Shaping a minibinder against a sulfite reductase domain

The target is the flavodoxin-like domain of the sulfite reductase [NADPH] flavoprotein alpha-component from Thiocapsa roseopersicina. The site lies along a helix and the neighboring strands and loops, where nonpolar side chains are bordered by polar and charged ones.

The target sequence is: ITILFGSQTGNAKAVAEQLGARASEQGMDARVISMGDFNPRKLSKEQWVLIVVSTHGEGEPPENAYALHAFIQDQGAGRLEQLPFAVLGLGDSSYEHFCRTAVDFDRRLAELGAQRILPLQCCALDYRSDTERWSSDAL

The starting binder, 90 residues in three helices, is: SNYPKRNAAEREELKRIIRGALYRRIMRGLIELLAAEQNGGDEAEKEALRRELAELKIVMKIAKRAEASGDPDEIDRLIAEAIARLRAMN

Backbone model:
């Protein structure tokens, strides 16, 4: 499994690193990579991909996610037939589009033929103690 | 000889199905446990998730042994054990 993270504040990085370490303890071959260090053309060669990504202000991706986000949005992006994937989004629920980058990844990977293994999970990171939750089922 | 090739293909498909189920269940369990740990969640729920993950770790070892085995009888036994353990967790 390859865990790709896009983070401005470090929260998505921390979550990705904890998930990677625990997945390795479970016997999975796990590696954690910043999206900024990942070659997007290698995405089709992955065996299982977890996207952990935050969204900024007006729904913009974090800077280290720009290249990968642009790559999958491009109409000439290659097919990802049967690539197992899941997306975990982090954001501030006070913004209307707080999970927009994760939605973009989840939608576009599926459109390219990848196989969604888990439903898109968006965690609202509110300013108060409530932001310590990041489960997709916070509702 | 009529059924050995079909049985081998079915064996390989079962290995893929088991590995896919393990990846999905492990990742879901890890995400849920991490969320519960960060939010001070119910200790009983966290303990149940830890027990589930411990069993999934055992099943992962069984699956890896089946993938590395060159003995069809051993592969069938390991696949059957992995499936049985996954079903018992439900």
């Amino acid at each position: 499994i390859t865990i790709l993270f896009g983070s401005q504040t470090g929260n998505a990085k921390a979550v990705a690193e904890q998930l990677g370490a625990r997945a390795s303890e479970q016997g999975m071959d796990a590696r954690v990579i910043s999206m900024g260090d990942f070659n997007p053309r290698k995405l089709s060669k992955e065996q299982w991909v977890l996207i952990v990504v935050s969204t900024h202000g007006e729904g913009e991706p974090p800077e280290n996610a720009y290249a990968l986000h642009a790559f999958i949005q491009d109409q000439g992006a290659g097919r990802l037939e049967q690539l197992p994937f899941a997306v975990l989004g982090l954001g501030d629920s006070s913004y209307e589009h707080f999970c927009r980058t994760a939605v973009d990844f989840d939608r576009r990977l599926a459109e390219l033929g990848a196989q969604r293994i888990l439903p898109l999970q968006c965690c609202a990171l509110d300013y108060r103690s409530d932001t310590e939750r990041w489960s997709s089922d916070a509702l | 000889s009529n059924y050995p090739k079909r049985n081998a293909a079915e064996r390989e498909e079962l290995k893929r199905i088991i590995r896919g189920a393990l990846y999905r269940r492990i990742m879901r369990g890890l995400i849920e446990l991490l969320a519960a740990e960060q939010n001070g969640g119910d200790e009983a729920e966290k303990e149940a998730l830890r027990r589930e993950l411990a069993e999934l770790k055992i099943v992962m070892k069984i699956a890896k042994r089946a993938e590395a085995s060159g003995d069809p009888d051993e592969i069938d036994r390991l696949i059957a054990e992995a499936i049985a353990r996954l079903r018992a967790m439900n």

All structures and binding outcomes here are computational estimates, and none has been measured.

At the start, the binder's first helix lays Y23, I26, M27, L30, I31 and L34 against a surface that includes target I1, L19, A23, M28 and W48. Its second helix runs past target E25, Q26 and G27. Every swap is made in the binder, on the best design so far, and target residues are always labeled as such.

The first mutant combines M27Y and K64T. M27 touches target I1, L19 and M28, while K64, in the second helix, hydrogen-bonds to the backbone of target G27. As I read the prediction, the pair is a loss for binding, and it is dropped. Y27 touches target I1, M28 and L50, T64 finds no lasting partner, and the binder shifts position. Either the rigid ring or the missing hydrogen bond could be responsible.

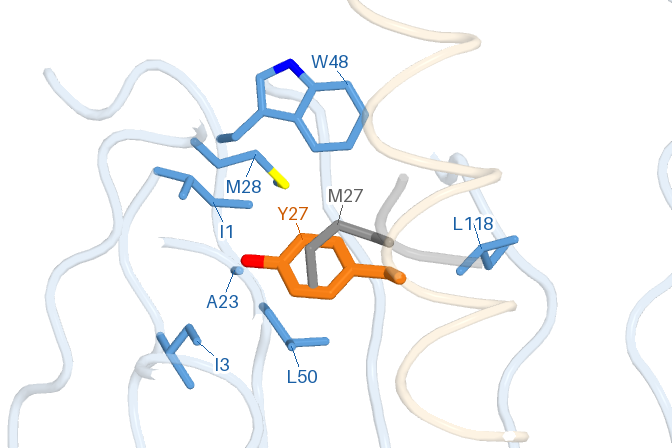
M27Y is shown with the old side chain in gray, the new one in orange, and target residues, including I1, M28 and L50, in blue. Throughout, dashed lines are the polar contacts of just the one model drawn; the discussion ignores those that don't recur across predictions.

Y23E replaces a first-helix tyrosine that rests against target M28 and W48. The binder's predicted grip is thereby slightly tightened, and this becomes the best design so far. Glutamate keeps both neighbors and adds a hydrogen bond to target W48. A carboxylate suits the indole NH of tryptophan, which may contribute to the small gain.

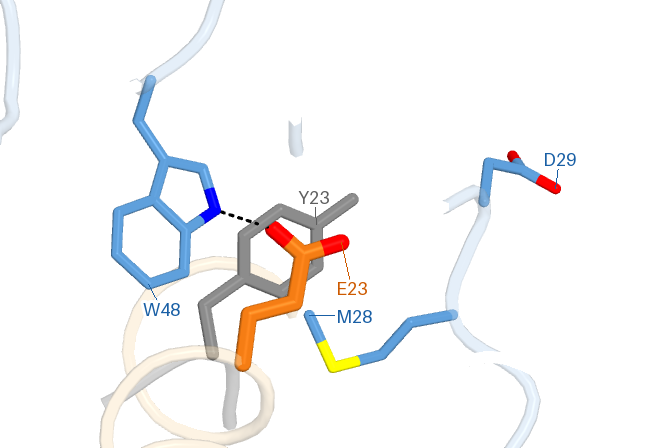
Y23E is shown with target M28, D29 and W48.

The next mutant pairs L30I with K64Y. L30 lies against target R22 and A23, and K64 touches target G27 and bonds to its backbone. The computed outcome for engagement of the target is a loss, so neither swap is kept. Both new residues preserve the old contacts, and I30 reaches target L19 while binder I31 loses it. Isoleucine branches close to the backbone and may disturb the local fit, but its effect cannot be separated from the tyrosine's.

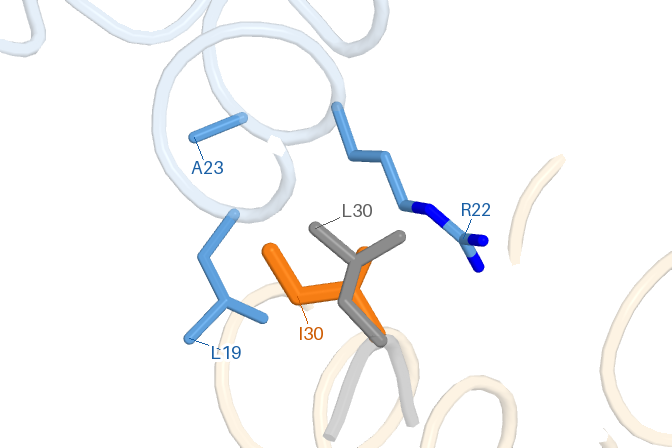
L30I is shown with target L19, R22 and A23.

A8G removes a methyl group early in the first helix, where alanine has no lasting target contact. Against the best design so far, this mutant ties on predicted affinity, and ties are not carried forward. Glycine also makes no contact, probably because the position is too remote, and new contacts with target W134 elsewhere bring no evident benefit.

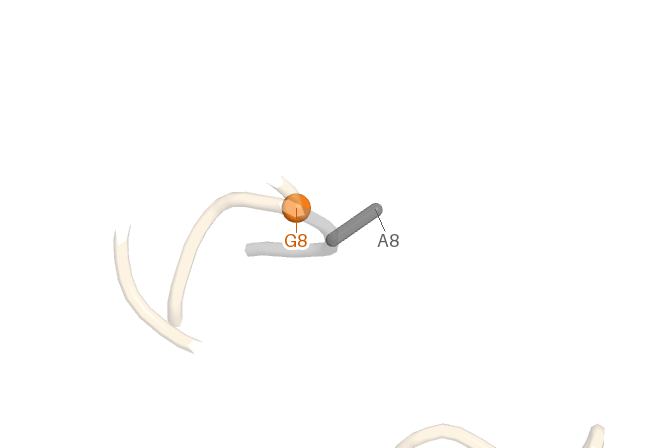
A8G is shown with no target residue close enough to draw.

E37Q and N39V alter the far end of the first helix. E37 forms a salt bridge with target R22, while N39 has no steady partner in this design. For modelled binding, the pair is inconsequential. Q37 only grazes target Q18, V39 meets target Y127, R128 and S129, and the binder settles differently. The new contacts may offset the lost bridge.

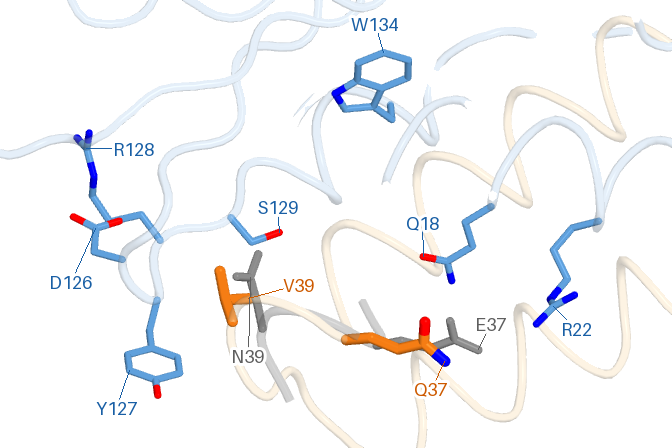
N39V and E37Q are shown with target Q18, R22, Y127, R128 and S129.

E23M replaces the glutamate that touches target M28 and hydrogen-bonds to target W48. This mutant is expected to keep the affinity of the best design so far. Methionine gives up the hydrogen bond but retains both neighbors and reaches target I1, suggesting that nonpolar contact can stand in for the polar one.

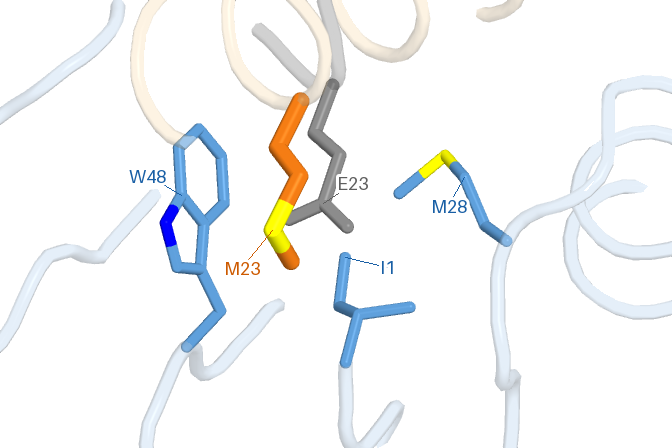
E23M is shown with target I1, M28 and W48.

E43Q neutralizes a second-helix residue with no regular target contact. The way I see it, the swap is a predicted non-event for binding. Q43 likewise stays off the target, which probably explains the tie, although a salt bridge appears elsewhere between binder R19 and target D29.

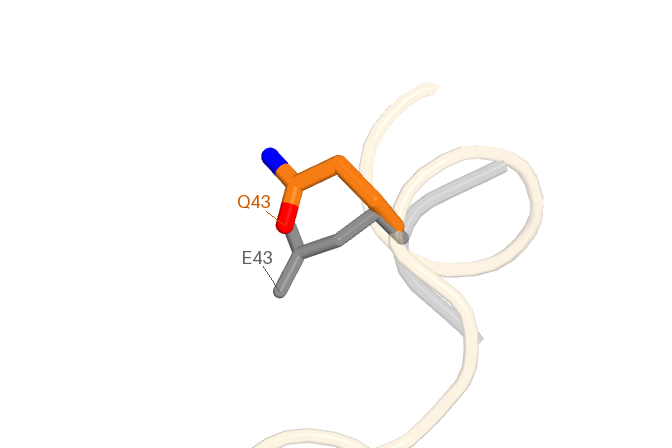
E43Q is shown with no target residue near enough to include.

The binder is next altered by R6H, in a loop, and E32L, in the first helix, where neither old residue holds a target contact. Its modelled grip tightens slightly, and both swaps join Y23E in the best design so far. H6 stays off the target, while L32 meets target L118 and binder I31 trades target L19 for target L118. This small nonpolar cluster is a plausible cause, though neither swap is tested alone.

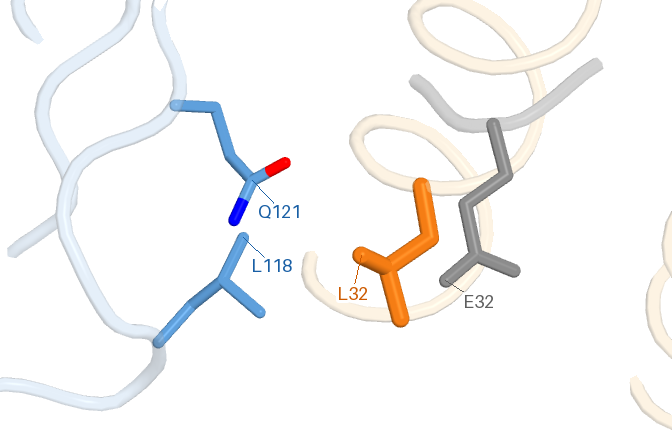
E32L is shown with target L118 and Q121.

M27T comes with E37Q. M27 now touches target I1, M28 and W48, and E37 pairs with target R22. The predicted outcome for engagement is no change. The shorter T27 touches target I1 and I117, while Q37 lies against target W134 and hydrogen-bonds to it. New partners may again compensate for old ones.

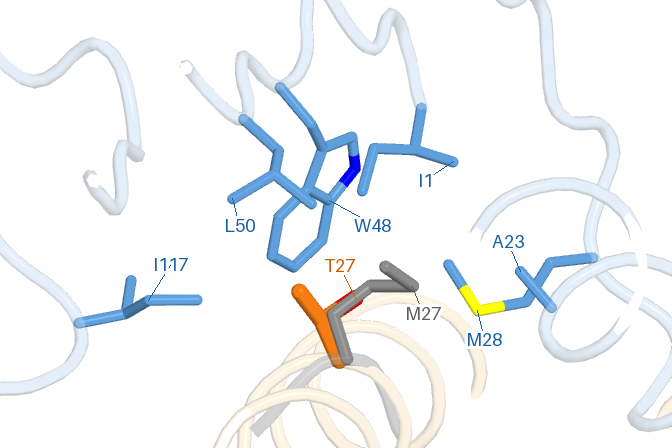
M27T is shown with target I1, M28, W48 and I117.

Q38M, late in the first helix, is combined with P72D in the third. Neither old residue has a steady target contact at this stage. Against the best design so far, the mutant wins on predicted affinity, and both swaps are carried forward. M38 lies against target C123 and L125, while D72 stays off the target. A flexible nonpolar chain plausibly suits that patch better than an amide does, but removing a helical proline could also help the binder's fold.

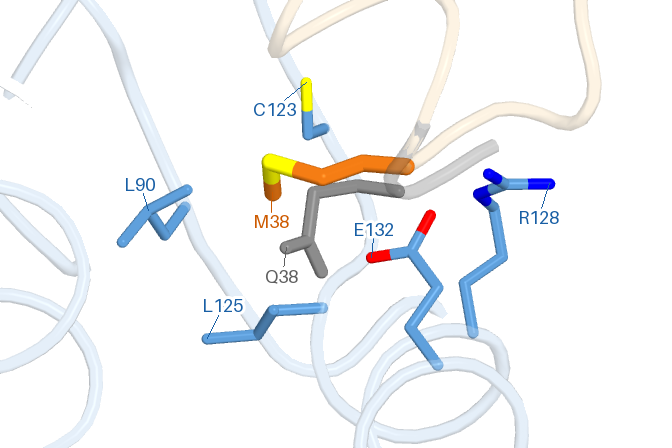
Q38M is shown with target L90, C123 and L125.

A35R lengthens a first-helix residue that only brushes target Q121 and C123. For computed binding, the swap makes little difference. Arginine leans on both and hydrogen-bonds to target Q121 and the backbone of target C122. The cost of ordering a long charged chain and stripping away its water may cancel what those bonds supply.

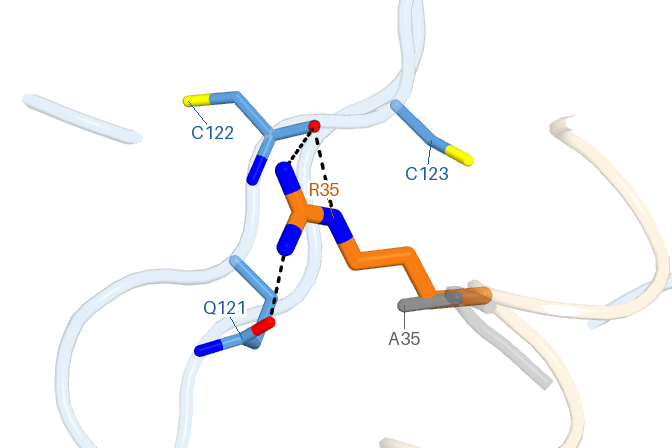
A35R is shown with target Q121, C122 and C123.

M38L changes the methionine lying against target C123 and L125. The mutant is predicted to retain about the same affinity. Leucine touches the same residues, which suggests that this patch accepts nonpolar bulk without needing methionine's sulfur.

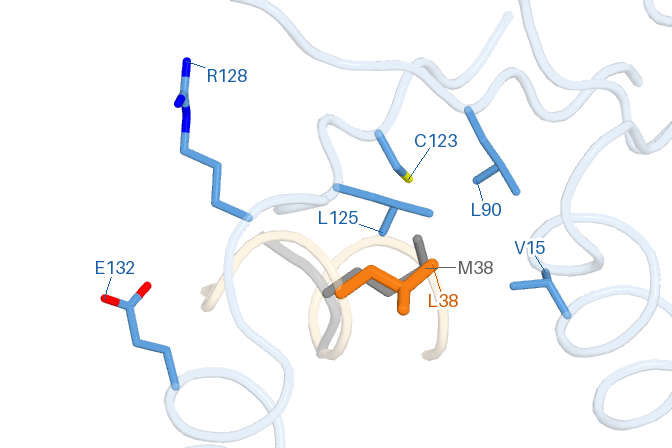
M38L is shown with target V15, L90, C123 and L125.

M27Y is now made alone, replacing the methionine beside target I1, M28 and W48. I read the prediction as a non-event for binding. Tyrosine keeps those neighbors and adds target A23, so the ring appears to fit. That casts suspicion on K64T in the first mutant, although the surrounding design has since changed.

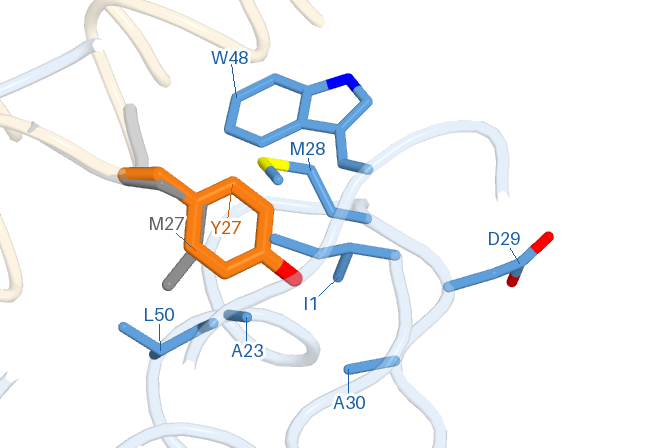
M27Y is shown with target I1, A23, M28 and W48.

L30E puts a charge where leucine touches target R22 and A23. The binder's computed grip stays as it was. E30 forms a salt bridge with target R22 but leaves target A23. The position seems to border the nonpolar surface, where a charge pair can substitute for some lost packing.

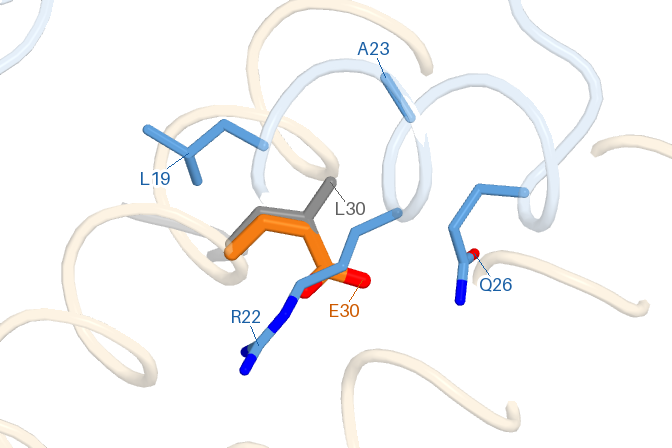
L30E is shown with target L19, R22, A23 and Q26.

L34I and E37Q replace, respectively, a leucine touching target L19 and the glutamate paired with target R22. The modelled outcome for engagement is no change. I34 touches target Q18, L19 and W134, Q37 bonds to the backbone of target D137, and binder K46 forms a salt bridge with that aspartate. Every mutant containing E37Q has tied, so its original bridge looks replaceable, at least alongside another swap.

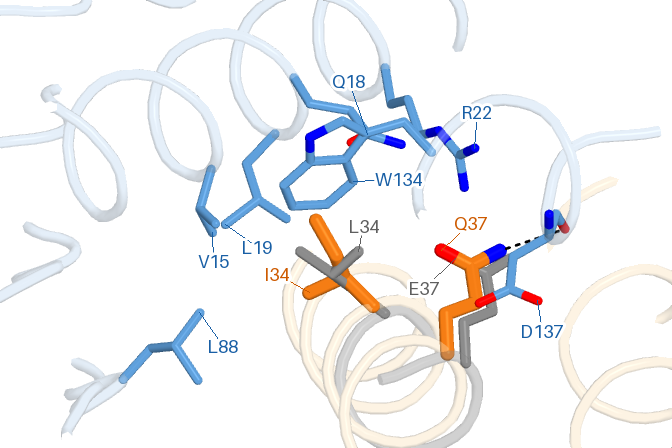
L34I and E37Q are shown with target Q18, L19, R22, W134 and D137.

K57R exchanges positive side chains in the second helix, where lysine now only skims target E25 and Q26. The mutant ties with the best design so far on predicted affinity. Arginine skims the same residues, and the same charge in so loose a contact probably changes little.

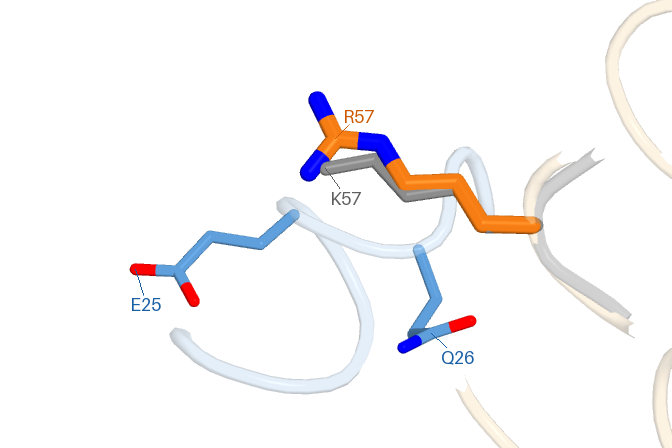
K57R is shown with target E25 and Q26.

I18L and L34M both lie in the first helix, where I18 has no lasting target contact and L34 touches target L19. For predicted binding, the pair is inconsequential. L18 stays off the target, while M34 spreads across target V15, Q18, L19 and R22. The contacts do not explain why this wider reach earns nothing.

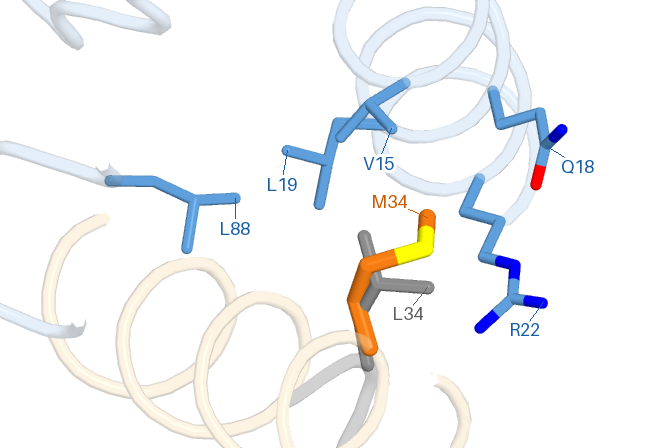
L34M is shown with target V15, Q18, L19 and R22.

M27W and R28V change adjacent first-helix residues. M27 touches target I1, M28 and W48, and R28 lies along target I117 and L118. The mutant is expected to keep about the same affinity. Tryptophan adds target I3, A23, A30 and L50, whereas the short valine scarcely reaches arginine's former partners. A gain at one position may mask a loss at the other.

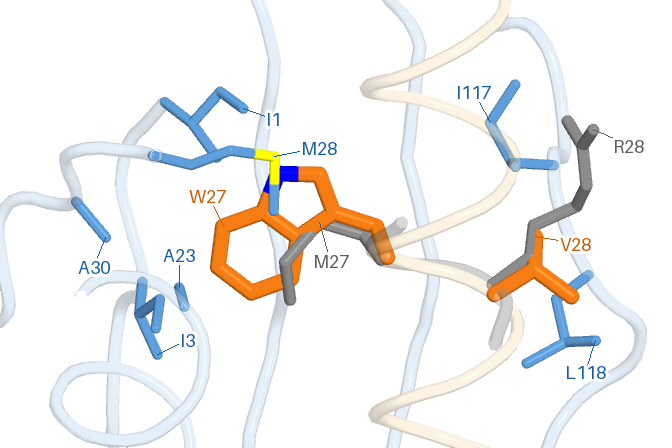
M27W and R28V are shown with target I1, I3, A23, M28, A30, I117 and L118.

E23Y restores the starting tyrosine in place of a glutamate that, in this design, touches only target M28. As I see it, the reversal is a non-event for predicted binding. Y23 touches target M28 and W48 and hydrogen-bonds to the backbone of target D29. Glutamate's slight early advantage may have depended on its bond to target W48, which is absent by this stage.

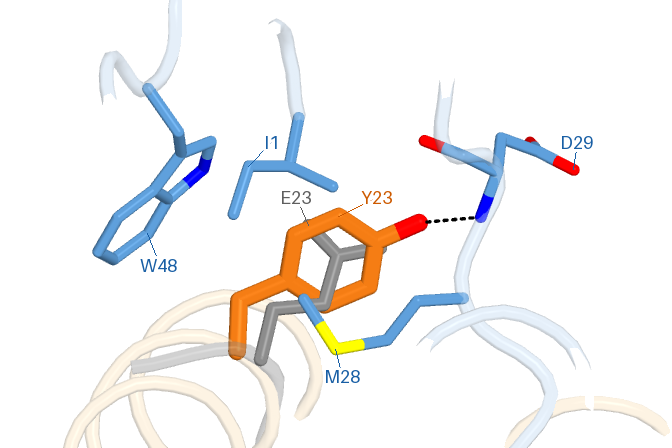
E23Y is shown with target M28, D29 and W48.

The best design overall is the mutant that added Q38M and P72D to Y23E, R6H and E32L. Its interface is modelled with confidence, and it is predicted to bind far better than the starting design.

Its sequence is: SNYPKHNAAEREELKRIIRGALERRIMRGLILLLAAEMNGGDEAEKEALRRELAELKIVMKIAKRAEASGDDDEIDRLIAEAIARLRAMN

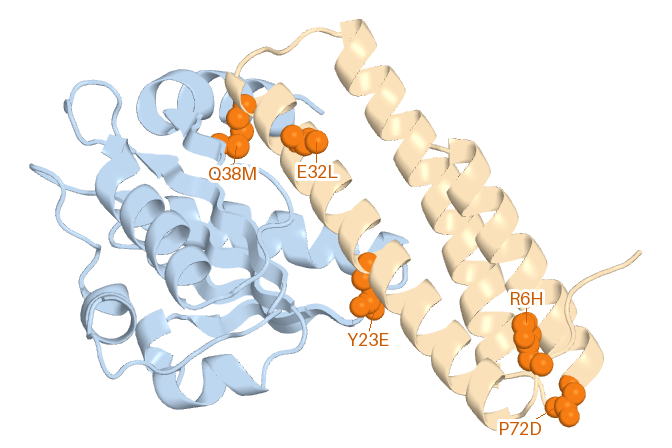
The whole final complex is shown with the target in pale blue, the binder in pale orange, and side chains that differ from the start as orange spheres.

For this target, the predictions favor a long helix with an extended nonpolar face. Binder positions 26, 27, 30, 31 and 34 form its center, covering target I1, L19, A23, M28, W48 and L50, with binder R24 and R28 alongside target I117. The favored designs extend that face with leucine at 32, against target L118, and methionine or leucine at 38, against target C123 and L125, although each gain came with a second swap away from the interface.

Several binder positions allow a choice. Position 23 takes glutamate, methionine or tyrosine, 27 has room for an aromatic ring, 30 takes leucine or a glutamate that pairs with target R22, and 34 accepts medium-sized nonpolar chains. E37 supplies a salt bridge that appears replaceable, and K64 holds the backbone of target G27. The combinations to avoid are M27Y with K64T and L30I with K64Y, which makes keeping lysine at 64 the cautious choice. Beyond that, the predictions give no reason to add bulk or hydrogen bonds merely to make more contacts.